Q: The target is the tail terminator from Bacillales, with this sequence: MSGKEFIAYLTSLNFNVFPDANHLPDVDESQLPALFVFNTGGYSSDPDLPIQYPSFQVVVKGKSHKLNPLEMEKTEALAKKLINSLDQKTNYRIGGNTIYYSRAQQSNPIPIGLDIHDRPTFSTNFNFKLQPNVRGAI

The starting design is an 80-residue minibinder: HHDRRRRDDDDDRRRFRRKARQIYQQLLQHLQQNPGQTFQQLVNQARVLVHDIPGFLDSEEFQEILREFERAYDEFQRRH

Co-folded model of the target and the binder:
Amino acid sequence: MSGKEFIAYLTSLNFNVFPDANHLPDVDESQLPALFVFNTGGYSSDPDLPIQYPSFQVVVKGKSHKLNPLEMEKTEALAKKLINSLDQKTNYRIGGNTIYYSRAQQSNPIPIGLDIHDRPTFSTNFNFKLQPNVRGAI
Amino acid sequence: HHDRRRRDDDDDRRRFRRKARQIYQQLLQHLQQNPGQTFQQLVNQARVLVHDIPGFLDSEEFQEILREFERAYDEFQRRH
């Protein structure tokens, strides 16, 4: 499963996701809250079956809390909503992949602090078990 | 004594060094509080915190603390 496929899936769930996880652009307040997706590798593939175990990290950044102190709570709630959308989800598709399950590595978002603009930031991490849909339809 | 450009560069490197040390301490704190996170996960978090600082992600000061943190991470893993 590619980062692009995962980003497209999260976008289909109405999350605001930046399209390129490997480039961290300057971010305007009007683009926030937003999600940043990183491919974190995962576990080795199954030696005998076409089963893969990729992992992804999603960092969630909110609007600055200087103007509205509730932005910390709002950003955390968004990160929890993301966790709830993927944790223990089974038998679904992302792009060309059949997802047997997805699971959050943590039940709660990890607070990682404030950026240079006092924007609250949270980390989430997901493990997948999947089969790529690369076989012919025989 | 007339090298304003060199003094401005030294001031920038001092700011980057202070910020890099701050990030290093935050990385150590997160490692201790969330021991299940991988090195790459912790580094990605740090990058998102500082990506708006012009030139910092590519700076020697940031890269140096990432190398230092990798050693600390490896030592932490050997204990657990």
């Amino acid at each position: 499963m590619s980062g692009k496929e995962f980003i497209a899936y999260l976008t289909s769930l109405n999350f605001n996701v930046f399209p390129d996880a490997n480039h961290l652009p300057d971010v305007d307040e009007s683009q926030l809250p937003a999600l940043f997706v990183f491919n974190t590798g995962g576990y080795s593939s199954d030696p005998d079956l076409p089963i893969q175990y990729p992992s992804f990290q999603v960092v969630v950044k909110g609007k600055s809390h200087k103007l509205n102190p509730l932005e910390m709570e709002k950003t955390e709630a968004l990160a929890k909503k993301l966790i709830n959308s993927l944790d223990q989800k089974t038998n679904y598709r992302i792009g060309g992949n059949t997802i047997y399950y997805s699971r959050a590595q943590q039940s709660n978002p990890i607070p990682i602090g404030l950026d240079i603009h006092d924007r609250p930031t949270f980390s989430t991490n997901f493990n997948f078990k999947l089969q790529p849909n690369v076989r012919g339809a025989i | 004594h007339h090298d304003r450009r060199r003094r401005d560069d030294d001031d920038d490197r001092r700011r980057f060094r202070r910020k890099a040390r701050q990030i290093y301490q935050q990385l150590l704190q997160h490692l201790q509080q969330n021991p299940g996170q991988t090195f790459q996960q912790l580094v990605n978090q740090a990058r998102v915190l500082v990506h708006d600082i012009p030139g910092f992600l590519d700076s020697e000061e940031f890269q140096e603390i990432l190398r230092e943190f990798e050693r600390a991470y490896d030592e932490f893993q050997r204990r657990h």

Where do they meet?

A: On a set of target strands and their neighboring loops. The strands offer hydrophobic Phe38, Val59, Ile110 and Ile112, along with polar Gln57, Ser123 and Asn125. The target also presents charged Asp26, Lys61, Asp115 and Arg119. The binder mainly uses its second helix and the flanking loops. Every structure and binding effect here is a computed prediction, not a measurement. Each trial makes replacements in the parent, the best binder so far.

Q: If we change Gln41 to Ser and Gln45 to Met, do we lose affinity?

A: No, predicted affinity is kept, and the parent stays. Ser41 still hydrogen-bonds to the target's Gln57 and Asn125. Met45 gives up a hydrogen bond to target Ser123 but adds packing against Ile110, which may compensate.

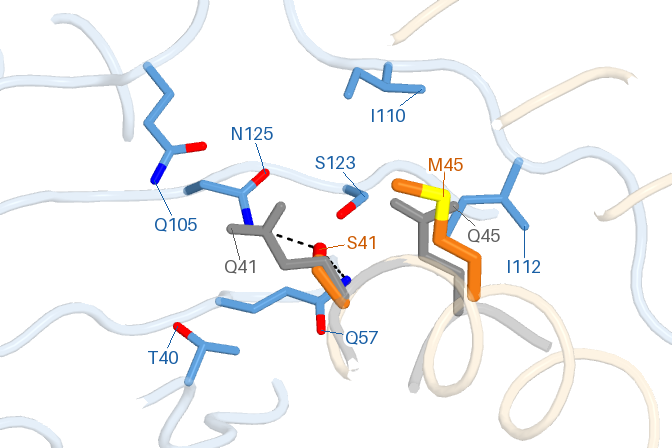
Gln41 to Ser and Gln45 to Met near target Gln57, Ile110 and Asn125, with old side chains gray, new ones orange and target residues blue. Here and below, any dashes link polar atoms that lie close in one sampled model; the text goes by what most predictions agree on, which may be fewer bonds.

Q: Up, down or flat: how do Asn34 to Met and Asp52 to Tyr affect binding?

A: Far down, in the prediction. Met34 touches target Ile110 as asparagine does. Tyr52 adds packing but trades the salt bridge with target Arg119 for a hydrogen bond. The lost charge may matter, though neither replacement is isolated.

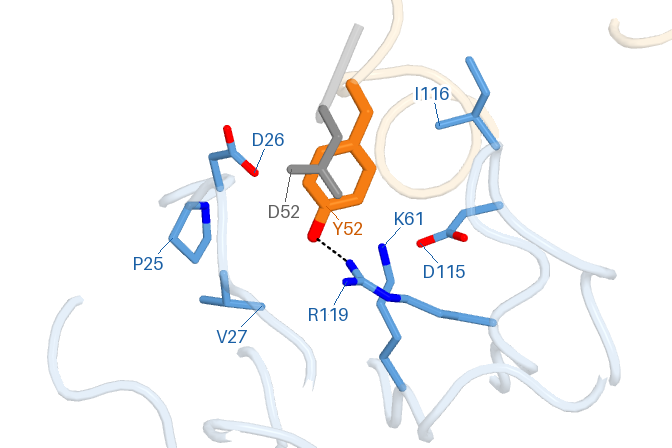
Asp52 to Tyr, with target Asp26, Asp115 and Arg119.

Q: Asn34 to Leu: good idea or bad idea for binding?

A: Neither, really. Predicted binding holds steady, and the parent is unchanged. Both side chains rest against target Ile110, so leucine finds no new partner, while binder Gln37 loses its contact there.

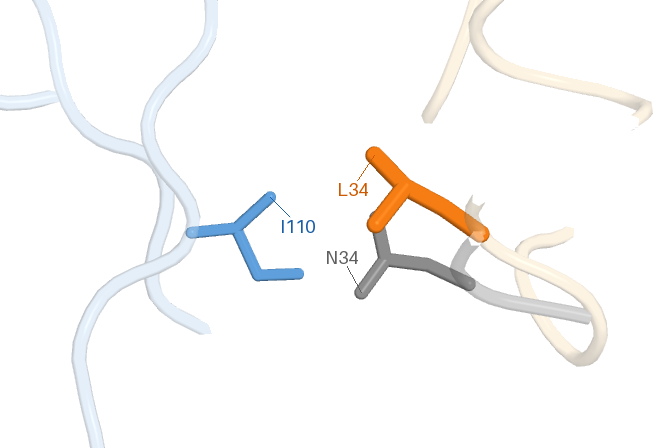
Asn34 to Leu beside target Ile110.

Q: What is your best estimate: does Val48 to Leu strengthen, weaken or preserve binding?

A: Weakens it greatly, by this estimate. Valine, on the second helix, sits against the target's Phe36, Phe38 and Val59. The leucine variant cannot be placed reliably, so a poor fit for the longer side chain is only an inference.

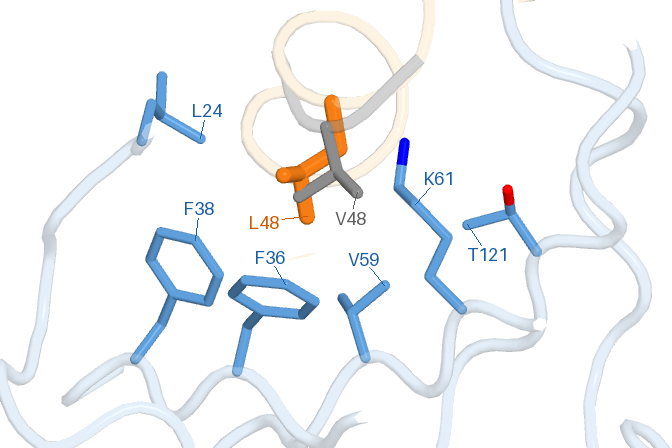
Val48 to Leu, with target Phe36, Phe38 and Val59.

Q: If we change Leu49 to Phe, does affinity suffer?

A: Yes, predicted affinity falls. Leucine reaches from the second helix to the target's Ile112 and Thr121. The ring keeps Ile112 but leaves Thr121 for Gly113, Leu114 and Asp115. Touching more residues apparently does not mean fitting better.

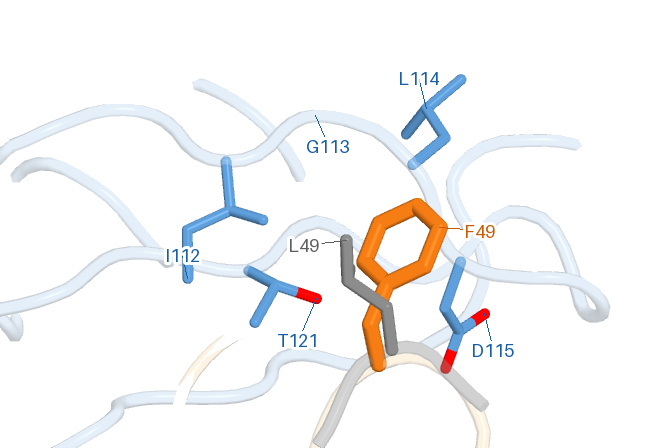
Leu49 to Phe, with target Ile112, Asp115 and Thr121.

Q: Does Arg47 to Tyr send binding up, down or nowhere?

A: Sharply down, as modelled. This helix arginine only grazes the target's Asn22 and Leu24, whereas tyrosine settles against Leu24. Elsewhere, binder Gln41 exchanges hydrogen bonds to target Gln105 and Asn125 for one to Thr40, so the cost may lie away from the replacement.

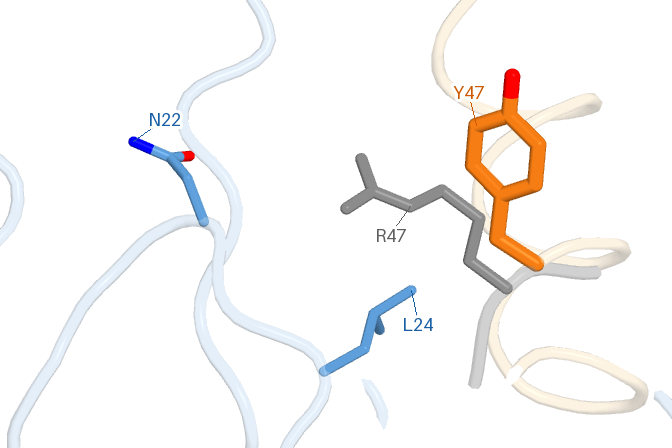
Arg47 to Tyr beside target Asn22 and Leu24.

Q: Is Gln41 to Leu with His51 to Arg a good or bad idea?

A: Bad idea; predicted binding drops steeply. In the parent, Gln41 hydrogen-bonds to target Gln105 and Asn125, and loop residue His51 to target Lys61 and the Pro25 backbone. The variant has no trustworthy bound structure to show what becomes of those bonds.

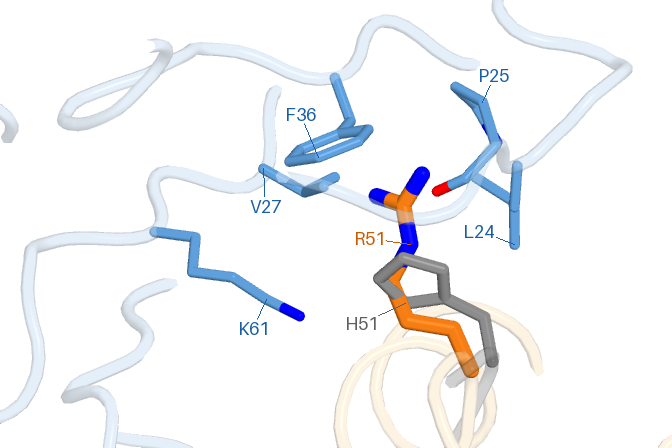
His51 to Arg, laid onto the parent's pose, with target Leu24, Pro25 and Lys61.

Q: Would you expect Val48 to Leu with Leu49 to Tyr to strengthen, weaken or preserve binding?

A: The prediction is much weaker binding. Both replacements enlarge side chains that already lie against the target's strands. Crowding is plausible, but no dependable pose emerges to confirm it.

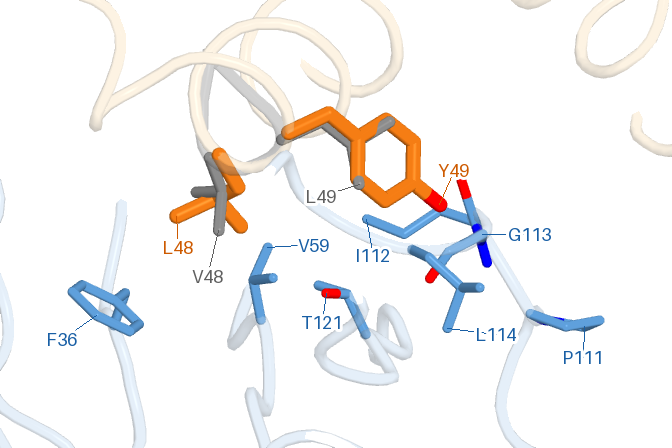
Val48 to Leu and Leu49 to Tyr, laid onto the parent's pose, with target Val59, Ile112 and Thr121.

Q: If we change His30 to Leu and Asn34 to Tyr, do we lose affinity?

A: No, we gain predicted affinity, and this becomes the parent. Leu30, on the first helix, keeps histidine's contact with target Ile112. Tyr34, in the loop, extends its reach from target Ile110 to Pro111, and binder Gln26 gains a hydrogen bond to the target's Ile112 backbone. The pair probably covers this hydrophobic stretch better, though neither replacement can take the credit alone.

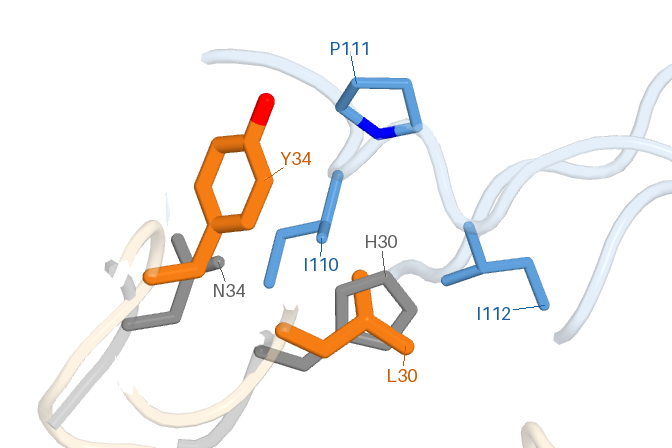
His30 to Leu and Asn34 to Tyr, with target Ile110, Pro111 and Ile112.

Q: Up, down or flat for Val48 to Asp?

A: Down, by a large predicted margin. The variant's placement is uncertain, but burying a carboxylate against target Phe38 and Val59 would likely cost it water while sacrificing valine's hydrophobic contact.

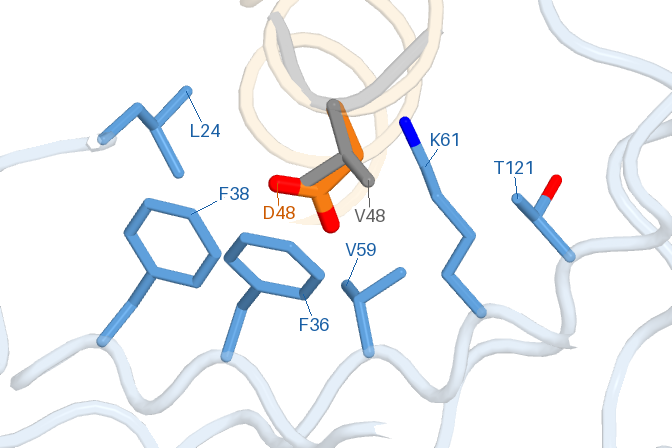
Val48 to Asp, laid onto the parent's pose, with target Phe38, Val59 and Lys61.

Q: Asp52 to Phe plus Ile53 to Glu: good idea or bad?

A: Bad idea; computed affinity drops. Phe52 spreads over more of the target, including Val27 and Lys61, but loses the Arg119 salt bridge. Glu53 retains little of isoleucine's contact with target Ile116. Either loop replacement could be responsible.

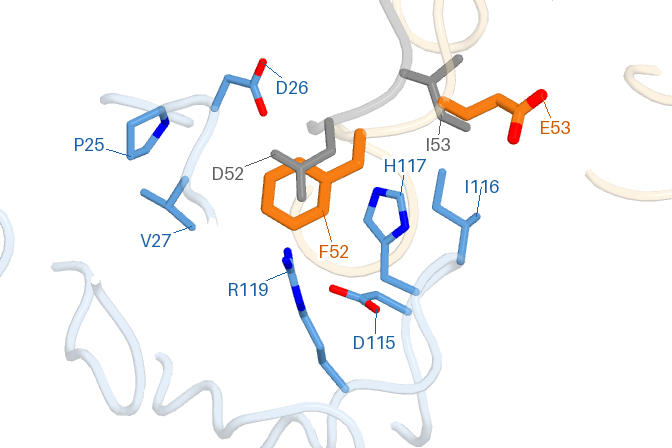
Asp52 to Phe and Ile53 to Glu, with target Val27, Ile116 and Arg119.

Q: On the current parent, does Val48 to Leu strengthen, weaken or preserve binding?

A: Weakens it, by this estimate. This time there is a pose to read: leucine keeps the target's Phe38 and Val59 and gains Leu24 in place of Phe36, while binder His51 loses its contact with target Leu24. Both parents seem to prefer valine's compact shape.

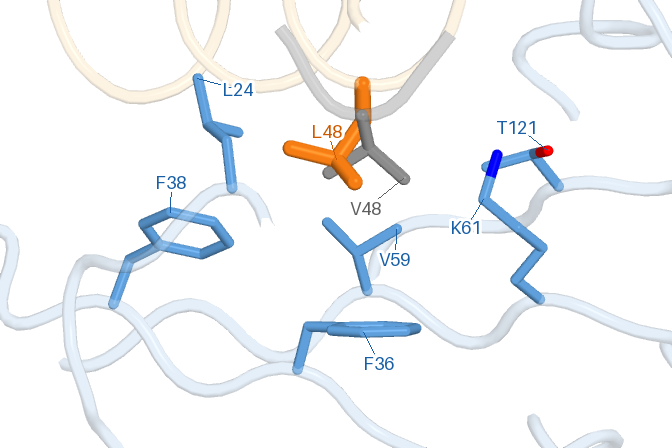
Val48 to Leu, with target Leu24, Phe36, Phe38 and Val59.

Q: Do we lose affinity with Gln45 to His and Arg47 to Tyr?

A: Yes, predicted affinity falls a long way. His45 keeps the hydrogen bond to target Ser123 and adds one to Gln57. Tyr47 adds contact with target Phe38 and a bond to the Leu24 backbone. Binder Tyr34 and Gln37 lose some packing, but the contacts do not readily explain so large a drop. Tyr47 is a suspect, since it also fares poorly alone.

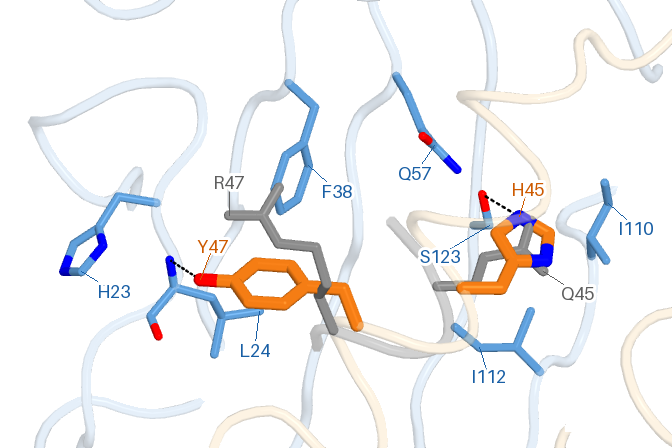
Gln45 to His and Arg47 to Tyr, with target Leu24, Phe38, Gln57 and Ser123.

Q: Is binding up, down or flat with Gln41 to Leu and Asn44 to Asp?

A: Far down, as computed. The parent's Asn44 lies against target Phe38 and hydrogen-bonds to Gln57. Aspartate brings a charge there, and both replacements remove side-chain hydrogen-bond donors. Without a credible pose, the cause remains open.

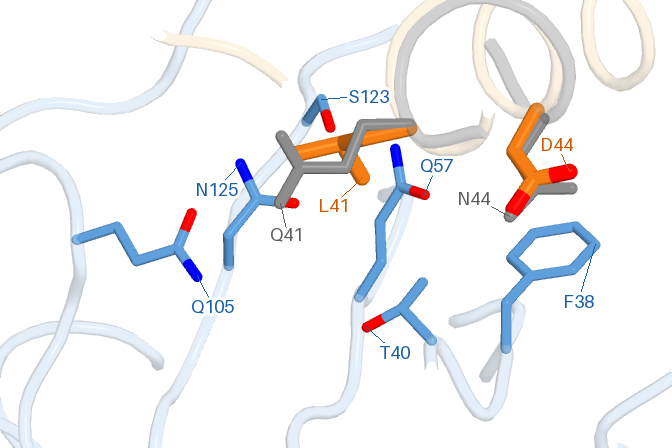
Gln41 to Leu and Asn44 to Asp, laid onto the parent's pose, with target Phe38, Gln57 and Asn125.

Q: And Gln41 to Leu alone: good idea or bad?

A: Bad idea; predicted binding drops heavily. Leucine still touches the target's Gln57 and Asn125 but cannot make glutamine's side-chain hydrogen bonds to Gln105 and Asn125. Since serine is tolerated alongside Met45, polarity seems to matter more here than length.

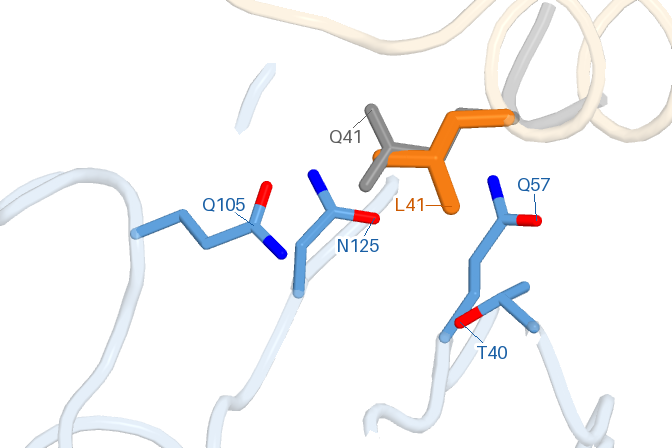
Gln41 to Leu, with target Thr40, Gln57, Gln105 and Asn125.

Q: What is your estimate for Tyr34 to Leu with Asp52 to Ala: stronger, weaker or preserved binding?

A: Much weaker, by this estimate. Leu34 keeps target Ile110 but loses Pro111. Ala52 keeps target Ile116 but loses His117 and the Arg119 salt bridge. This trial cannot separate the two costs.

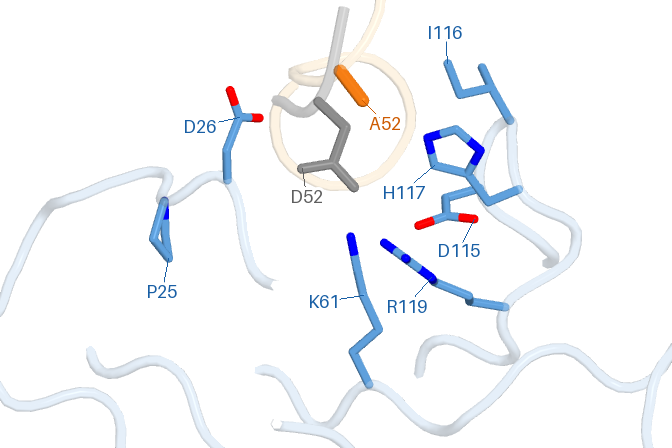
Asp52 to Ala, with target Ile116, His117 and Arg119.

Q: If we change Asp52 to Glu, do we lose affinity?

A: No, predicted affinity rises, and the replacement is carried forward. Glu52 keeps the salt bridge to target Arg119, hydrogen-bonds to His117 and adds packing against Asp26. Its extra reach may position the charge better, although the target's acidic Asp26 and Asp115 remain close. The gain comes despite binder Gln41 losing its hydrogen bond to target Asn125, and binder His51 losing those to target Pro25 and Lys61.

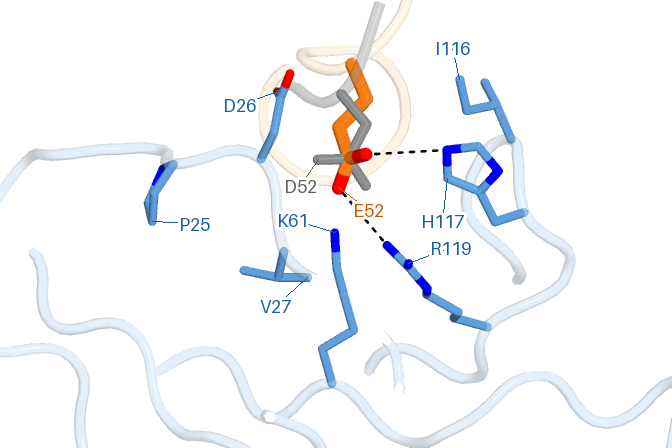
Asp52 to Glu, with target Asp26, His117 and Arg119.

Q: Which design comes out best overall?

A: The one carrying His30 to Leu, Asn34 to Tyr and Asp52 to Glu. It is predicted to bind far better than the start, with a confidently modelled interface. Its sequence is: HHDRRRRDDDDDRRRFRRKARQIYQQLLQLLQQYPGQTFQQLVNQARVLVHEIPGFLDSEEFQEILREFERAYDEFQRRH

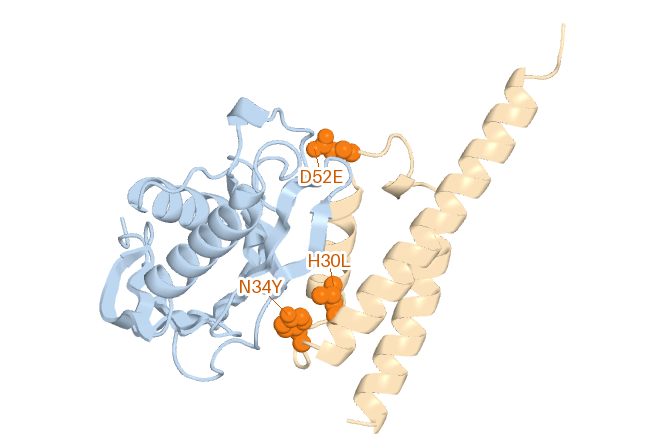
The final complex, with the target pale blue, the binder pale orange and side chains that differ from the start as orange spheres.

Q: So what does this target want from a binder?

A: The predictions favor hydrophobic cover for the target's Ile110 to Ile112, supplied by binder Leu30 and Tyr34 together. On the binder's second helix, they favor a polar side chain at 41, compact valine at 48 against target Phe38 and Val59, and leucine at 49. Binder Asn44 and Gln45 supply hydrogen bonds to target Gln57 and Ser123. In the following loop, an acid at 52, preferably glutamate, pairs with target Arg119, while binder Ile53 rests on target Ile116.

The predictions argue against leucine at 41, tyrosine at 47, leucine or aspartate at 48, and aromatic rings at 49. Removing the acid at 52 also looks costly, though that evidence comes only from paired replacements. Extra contact alone is a poor guide here, because shape and polarity appear to need matching position by position.